Substitutions in a minibinder against a colicin D immunity domain protein

A methionine lay exposed in the middle of the target's largely helical site, with leucines and tyrosines nearby and aspartates scattered around them. The target was the colicin D immunity protein domain-containing protein from Synergistes jonesii, and the starting design was a minibinder of 94 residues.

Target sequence: MEEVIETKAGIQFKEMCEKLVAGELSAKDFAHQYLDLWDGEYDQISEWEYNTYLDDLIMSVSLYEPDPNVYEAEKEDGLLNDDALLADVKKYLEVYREAKNKSDFISHAQNGLFQ

Starting binder sequence: SLEGLSERIREAVEVRREVYRILKRAVLEDADEVVDALEELYRIVRKETGLSAPDLAFIFRGVLRKVLRESGIGGEEEAIRRLMEIIRRVEAEN

Predicted starting complex, target first:
Amino acid sequence: MEEVIETKAGIQFKEMCEKLVAGELSAKDFAHQYLDLWDGEYDQISEWEYNTYLDDLIMSVSLYEPDPNVYEAEKEDGLLNDDALLADVKKYLEVYREAKNKSDFISHAQNGLFQ
Amino acid sequence: SLEGLSERIREAVEVRREVYRILKRAVLEDADEVVDALEELYRIVRKETGLSAPDLAFIFRGVLRKVLRESGIGGEEEAIRRLMEIIRRVEAEN
Repeated sequence: MEEVIETKAGIQFKEMCEKLVAGELSAKDFAHQYLDLWDGEYDQISEWEYNTYLDDLIMSVSLYEPDPNVYEAEKEDGLLNDDALLADVKKYLEVYREAKNKSDFISHAQNGLFQ
Repeated sequence: SLEGLSERIREAVEVRREVYRILKRAVLEDADEVVDALEELYRIVRKETGLSAPDLAFIFRGVLRKVLRESGIGGEEEAIRRLMEIIRRVEAEN
């Protein structure tokens, strides 16, 4: 189990996901911004952030196809439309939150054991 | 459509999609043939794209992990180890 370390880059990806879920970014704008940031910052995230949810997220964003004609022609290859991308992002944010909350609970319990 | 993104980003997306498509099909047909498919695919992509070996290693590792998790197949760490050995071998040839 990797050490839980949240990085500046990882927080930027998380905040972008939160904006999409809140309706503050369209799926298309989210995907463009996410891919652009990923290209510059993917090697700055921690192993915990990557293995917890960001490895799944970059795959979902890469499978996202905003052109409905291309999506319909190639959807059996695993491409995602707007709704499917949003569903994935919601799912992976929940995975992150559950993993983070579990780690925080364990850390507090361990620190309190010897006081 | 990935209009407005750099060619490097577009190539990385296309490589992820292609590796995913091929590995998903290979795993469904015969999981033991995935490793042989990986070497052939890596050689093609390495030759045909402008992506570096480190970038491709990261992409291939991520896609392989995703396909194995979706398929419920164990041995993820061993599969990734074998992938990295393939990449090292191919790169040492040049």

The binder approached that methionine, Met59, with helices 1 and 3, while its N-terminal loop rested beside target His32 and Leu35. Each mutant was compared with the parent sequence, meaning the best design up to that point. All structures and changes in binding came from computation, with nothing measured.

The first mutant, L5Q/I9K, had weaker predicted binding. In the binder's loop, Leu5 had lain against target His32 and Leu35, whereas Gln5 found no lasting partner. In helix 1, Lys9 kept the isoleucine's contact with target Asp39 and added a salt bridge to Asp36, but left Leu35. The new charge pair probably did not repay the lost hydrophobic cover.

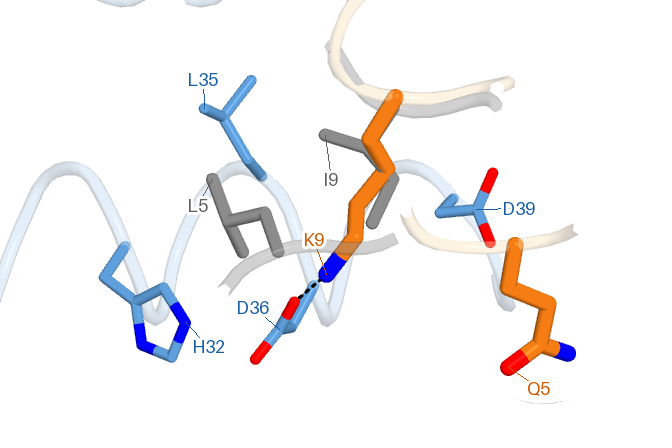
L5Q/I9K, with old side chains in gray, new ones in orange, and target His32, Leu35, Asp36 and Asp39 in blue. Here and below, any dashes link polar atoms that lie close in one sampled model; the text counts only contacts that most of the models share.

R16Y left predicted affinity about the same, and the parent sequence was kept. From helix 1, binder Arg16 had stretched across target Ile58, Met59 and Ser62, and the tyrosine retained Met59 and Ser62. The arginine had formed no salt bridge, so a large ring could plausibly stand in for it.

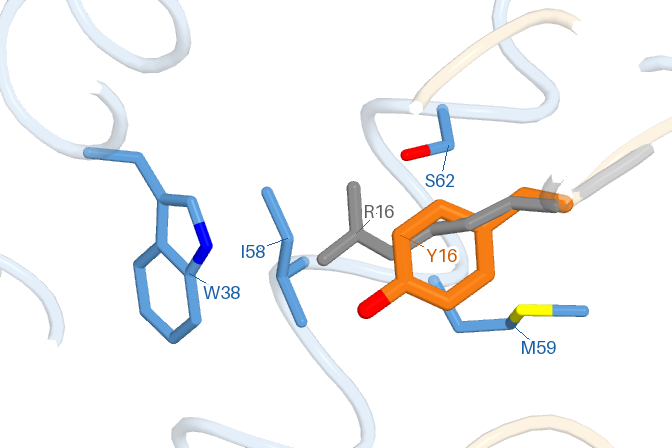
R16Y beside target Trp38, Ile58, Met59 and Ser62.

I9Y/R65Y was expected to hurt binding severely. Binder Ile9 had touched target Leu35 and Asp39, while Arg65 in helix 3 had made a hydrogen bond to target Asn51 and a salt bridge to target Asp55. The mutant could not be placed reliably on the target, so crowding at position 9 and lost charge at position 65 remained only possible explanations.

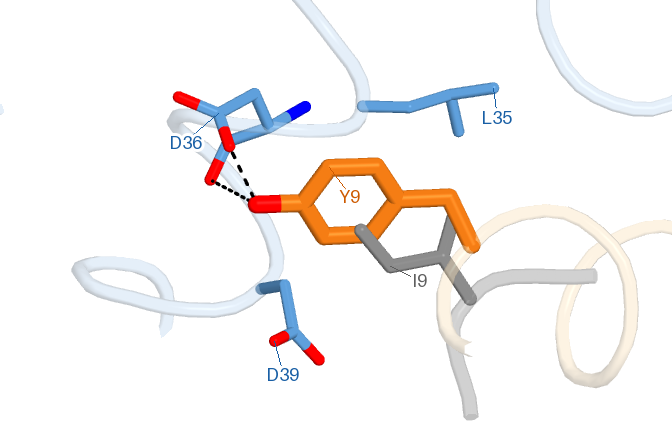
I9Y beside target Leu35, Asp36 and Asp39.

Predicted affinity was lower for V13I/K66E. In helix 1, binder Ile13 met target Leu35 and Ser62 as the valine had. In helix 3, Glu66 preserved the lysine's contact with target Met59 but brought a negative charge close to Asp56. Repulsion was a likely cause, although the substitutions were not tested apart.

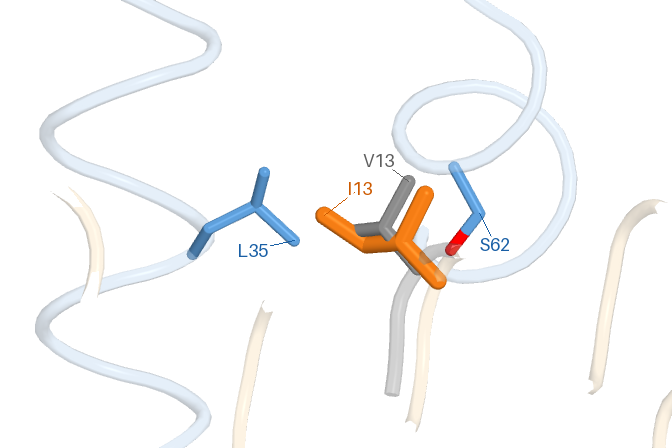
V13I with target Leu35 and Ser62.

With L5I/R17E, predicted binding became much weaker. Binder Arg17 in helix 1 had hydrogen-bonded to the target backbone at Ser62 and Tyr64, paired with Glu65 and leaned on Leu79. Glutamate only grazed Ser62, Leu63 and Leu79, and its charge presumably suited this acidic region poorly. Binder Ile5 also kept target His32 but lost Leu35, so either substitution could have contributed.

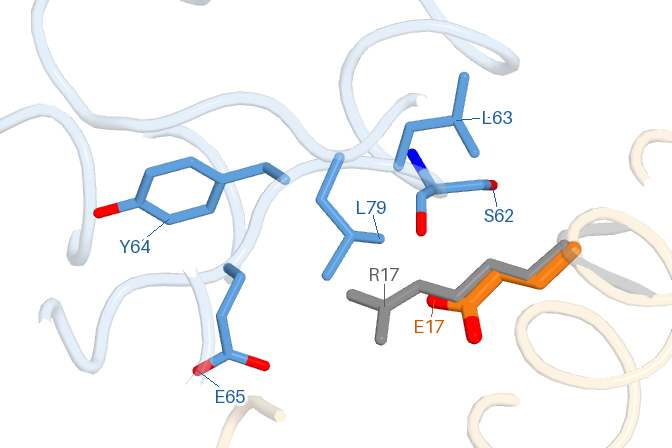
R17E among target Ser62, Leu63, Tyr64, Glu65 and Leu79.

R17H made no appreciable difference to predicted binding and was not adopted. The histidine gave up the arginine's hydrogen bonds and salt bridge but settled against target Leu63 and Leu79. Those polar links therefore seemed replaceable by a mostly neutral ring that could reach the leucines.

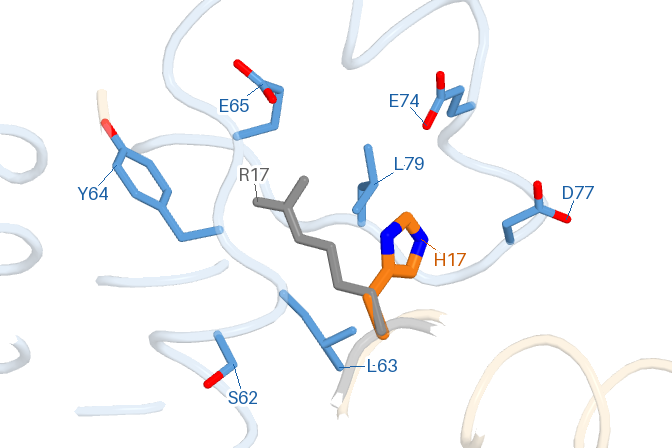
R17H among target Ser62, Leu63, Tyr64, Glu65 and Leu79.

The R16Q/R21N mutant had far lower predicted affinity. Binder Gln16 stayed on target Met59 and hydrogen-bonded to Ser62 but no longer reached Ile58. Further along helix 1, Asn21 still touched target Asp77, without the salt bridge that Arg21 had made. Removing both positive charges opposite an acidic surface may have compounded the loss of reach.

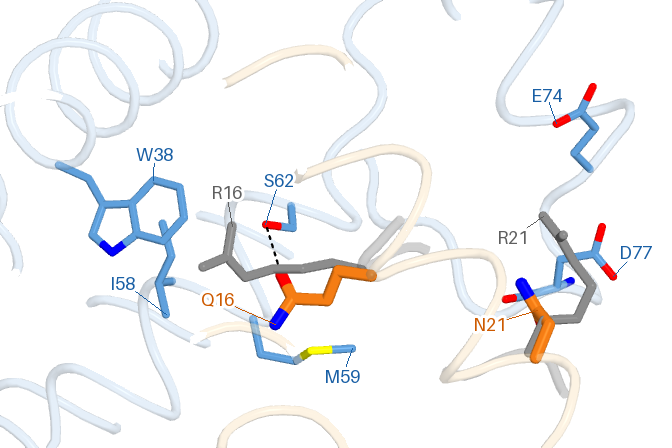
R16Q/R21N with target Ile58, Met59, Ser62 and Asp77.

R16S/K24E was expected to hurt. Serine at binder position 16 merely brushed target Met59 and Ser62, where arginine had lain closely. Binder Lys24 in helix 1 had skimmed target Glu76, Asp77 and Gly78, and glutamate held no contact there. The hydrogen bond from binder Asp55 to target Tyr42 also disappeared. Lost bulk and unfavorable charge were both plausible causes.

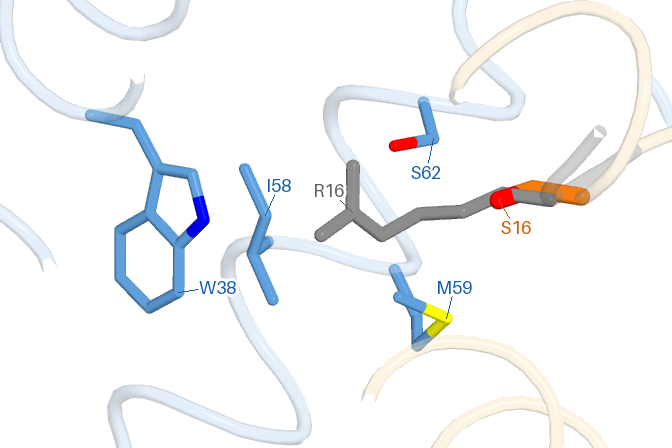
R16S beside target Trp38, Ile58, Met59 and Ser62.

S1I gave stronger predicted binding, and this mutant became the parent sequence. The serine at the binder's N-terminus had made only glancing contact with the target around His32 and Pro66. Isoleucine nestled among target Lys28, Leu35, Tyr64 and Pro66, probably burying nonpolar surface that a small polar residue could not. Elsewhere, binder Arg61 came to lie against target Tyr50 and hydrogen-bond to it.

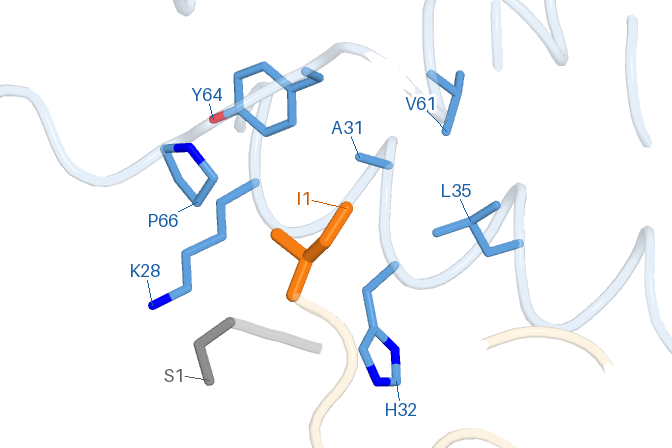
S1I, with the old binder laid onto the new pose, near target Lys28, Leu35, Tyr64 and Pro66.

Predicted affinity was higher with F58N/E77A, and both substitutions joined S1I in the parent sequence. Binder Phe58 in helix 3 had rested on target Tyr42 and Tyr50, which the asparagine hardly reached. Binder position 77, in helix 4, had no stable target contact before or after. Binder Lys24 gained a contact with target Gly78, while Arg61 lost its packing against target Tyr50. These contacts did not explain the gain. Removing a glutamate might have eased repulsion from the acidic target, but neither substitution was isolated.

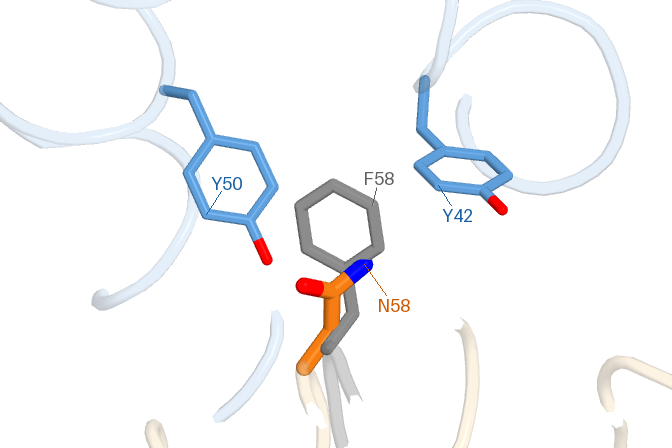
F58N with target Tyr42 and Tyr50.

L23V weakened predicted binding. Neither leucine nor valine at this helix 1 position made lasting contact with the target, yet binder Tyr20 lost target Gly78, and binder Lys24 lost Asp77 and Gly78. Valine is shorter and less favorable in helices, so it may have unsettled the segment that presented those neighbors.

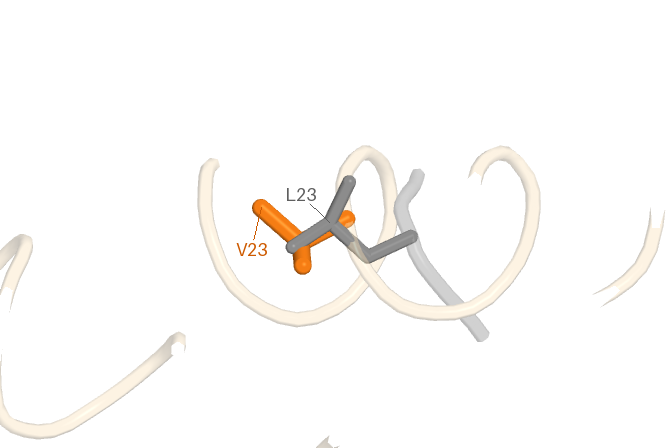
L23V in the binder, with no target residue close enough to be drawn.

For L5Y/R16V, predicted affinity was much lower. Binder Tyr5 kept the leucine's contacts with target His32 and Leu35 and hydrogen-bonded to His32, but lost Asp36. Binder Val16 touched target Met59, Ser62 and Leu63 and left Ile58. The backbone hydrogen bond from binder Glu3 to target His32 vanished, and binder Val63 and Lys66 came away from Met59, suggesting a disturbance across the interface.

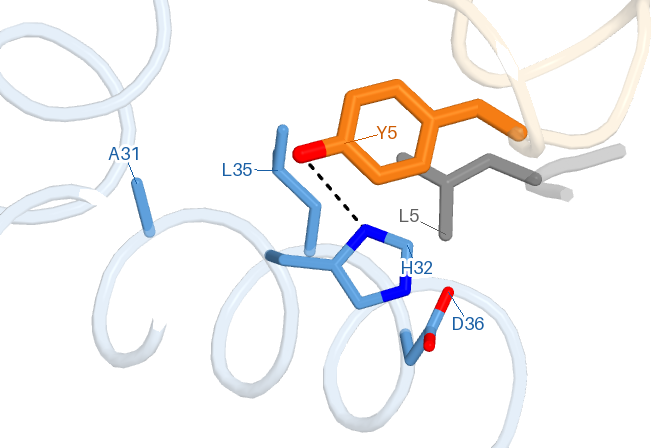
L5Y beside target Ala31, His32, Leu35 and Asp36.

K47R/P54K was expected neither to help nor to hurt, and the parent sequence stayed as it was. Binder position 47, in helix 2, did not engage the target with either residue. Lys54 in helix 3 just reached target Tyr42 and Asp43, where proline had made no persistent contact. Both positions seemed peripheral.

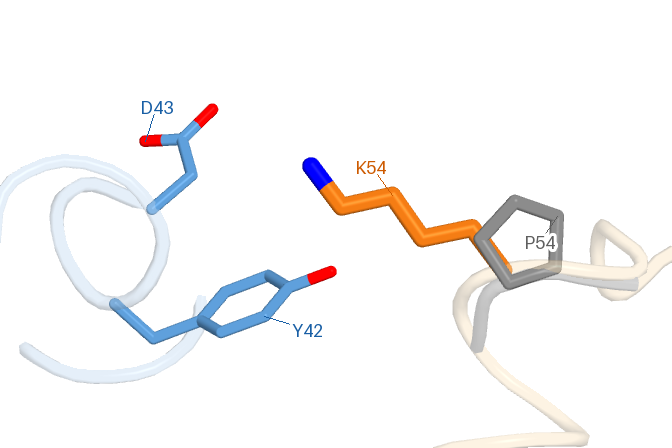
P54K near target Tyr42 and Asp43.

Predicted binding was weaker for L5Y/V35L. Binder Tyr5 lay against target His32 and Leu35 and hydrogen-bonded to the histidine's side chain and backbone. Around it, however, binder Ile1 lost target Lys28, and binder Glu3 and Ser6 lost their hydrogen bonds to target His32 and Asp39, respectively. Binder position 35 in helix 2 remained out of contact. The larger ring may have displaced the loop, though an indirect effect of V35L could not be excluded.

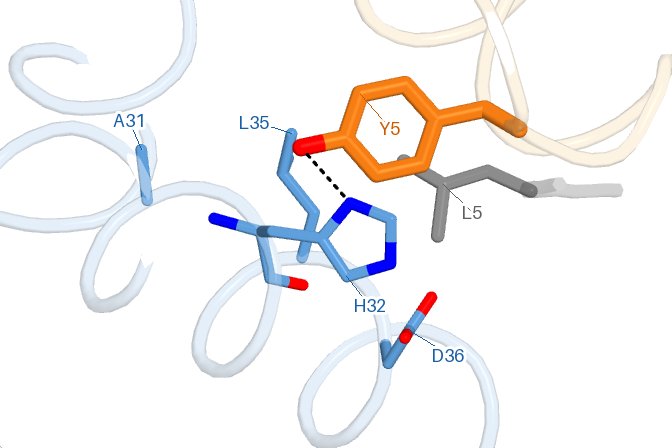
L5Y with target Ala31, His32, Leu35 and Asp36.

L5Y/I9T lowered predicted affinity. Binder Tyr5 again hydrogen-bonded to target His32, this time keeping all of the leucine's partners. Binder Thr9 gained a hydrogen bond to target Asp39 but lost the isoleucine's contact with Leu35. Once more, binder Ile1 left target Lys28 and Glu3 lost its bond to His32, a recurrence that pointed toward the tyrosine.

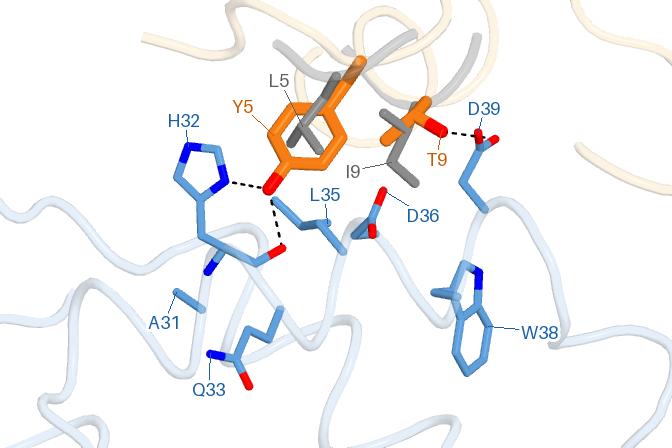
L5Y/I9T with target His32, Leu35, Asp36 and Asp39.

R21Q/K24I was expected to hurt a great deal. In the parent sequence, binder Arg21 lay against target Asp77, and Lys24 against Asp77 and Gly78. No trustworthy arrangement emerged for the mutant complex, so its contacts were unknown. The result was consistent with a need for positive charge opposite this acidic patch.

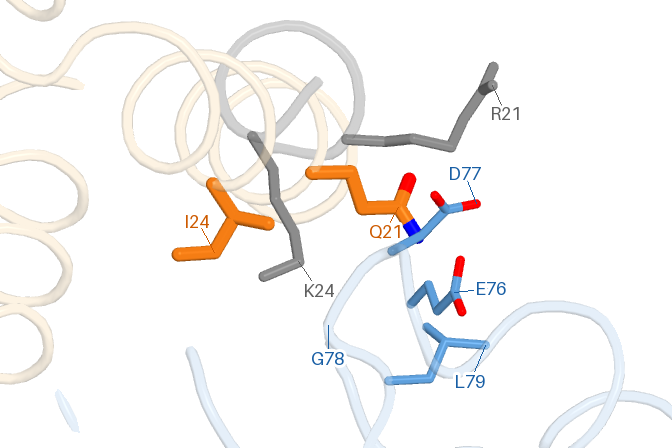
R21Q/K24I near target Glu76, Asp77, Gly78 and Leu79.

S6F/R8D made predicted binding far weaker. Binder Ser6 in the loop had hydrogen-bonded to target Asp39. Arg8 in helix 1 had formed a salt bridge with the same aspartate and hydrogen bonds to its backbone and to Tyr42. Neither replacement held on to the target, and binder Ile1 and Glu3 lost contacts too. Target Asp39 had lost polar partners and probably repelled the new aspartate.

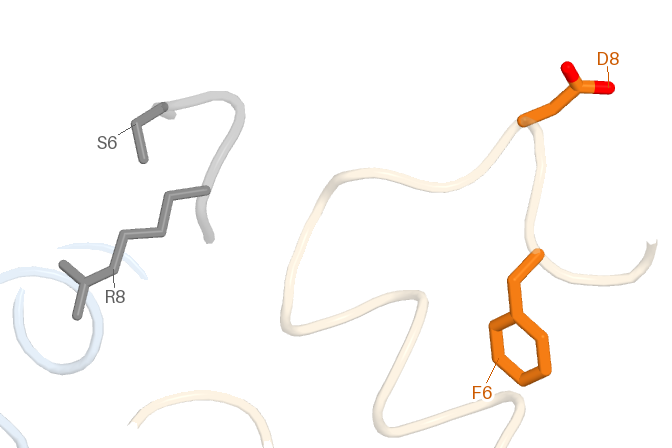
S6F/R8D, with the old binder laid onto the new pose and no target residue close enough to be drawn.

With I9T alone, predicted affinity was essentially unchanged, and the substitution was not carried forward. Binder Thr9 kept contact with target Leu35 and exchanged the isoleucine's packing against Asp39 for a hydrogen bond. Because threonine was tolerated in the same parent sequence, the loss with L5Y/I9T was best attributed to the tyrosine, alone or in that combination.

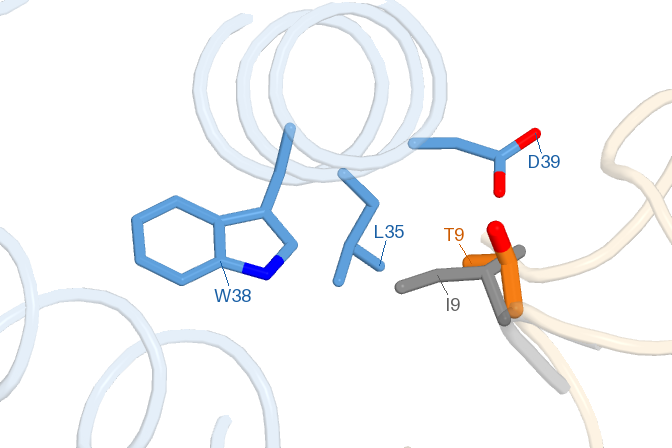
I9T beside target Leu35, Trp38 and Asp39.

The best design overall was S1I/F58N/E77A. Its predicted binding was stronger than that of the starting design, and its interface was modelled with confidence.

Final binder sequence: ILEGLSERIREAVEVRREVYRILKRAVLEDADEVVDALEELYRIVRKETGLSAPDLANIFRGVLRKVLRESGIGGEAEAIRRLMEIIRRVEAEN

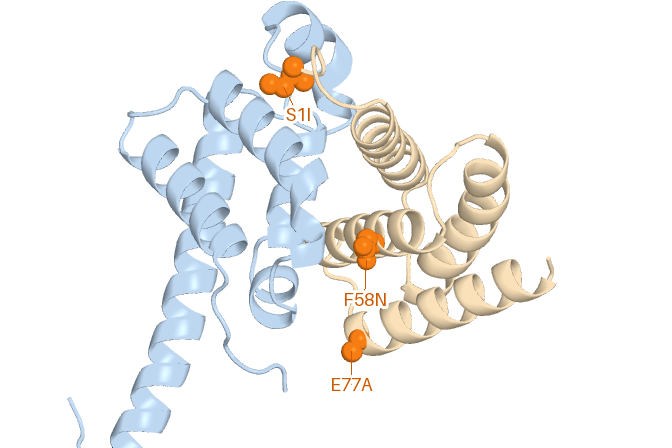
The final complex, with the target in pale blue, the binder in pale orange and the side chains that differ from the start as orange spheres.

At the binder's N-terminus, the predictions favored aliphatic side chains of suitable size: isoleucine at position 1, against target Lys28, Tyr64 and Pro66, and leucine at position 5, against His32 and Leu35. Binder Ser6 and Arg8 supplied polar partners for target Asp39, and position 9 accepted isoleucine or threonine. Over target Met59, binder position 16 appeared to need a large side chain, arginine or tyrosine, with Tyr20, Val63 and Lys66 completing the cover. Binder position 17 accepted arginine or histidine, and position 58 needed no aromatic ring, at least alongside E77A.

Around this center, the predictions favored positive charge, with binder Arg21, Lys24 and Arg25 facing target Asp77, and binder Arg65, Lys66 and Arg69 near target Asp55 and Asp56. They argued against acidic residues at binder positions 8, 17, 24 and 66 and smaller side chains at 16, although that evidence came entirely from paired substitutions. They also disfavored valine at the supporting position 23, and tyrosine at position 5, whose added hydrogen bonds came at the expense of neighboring loop contacts.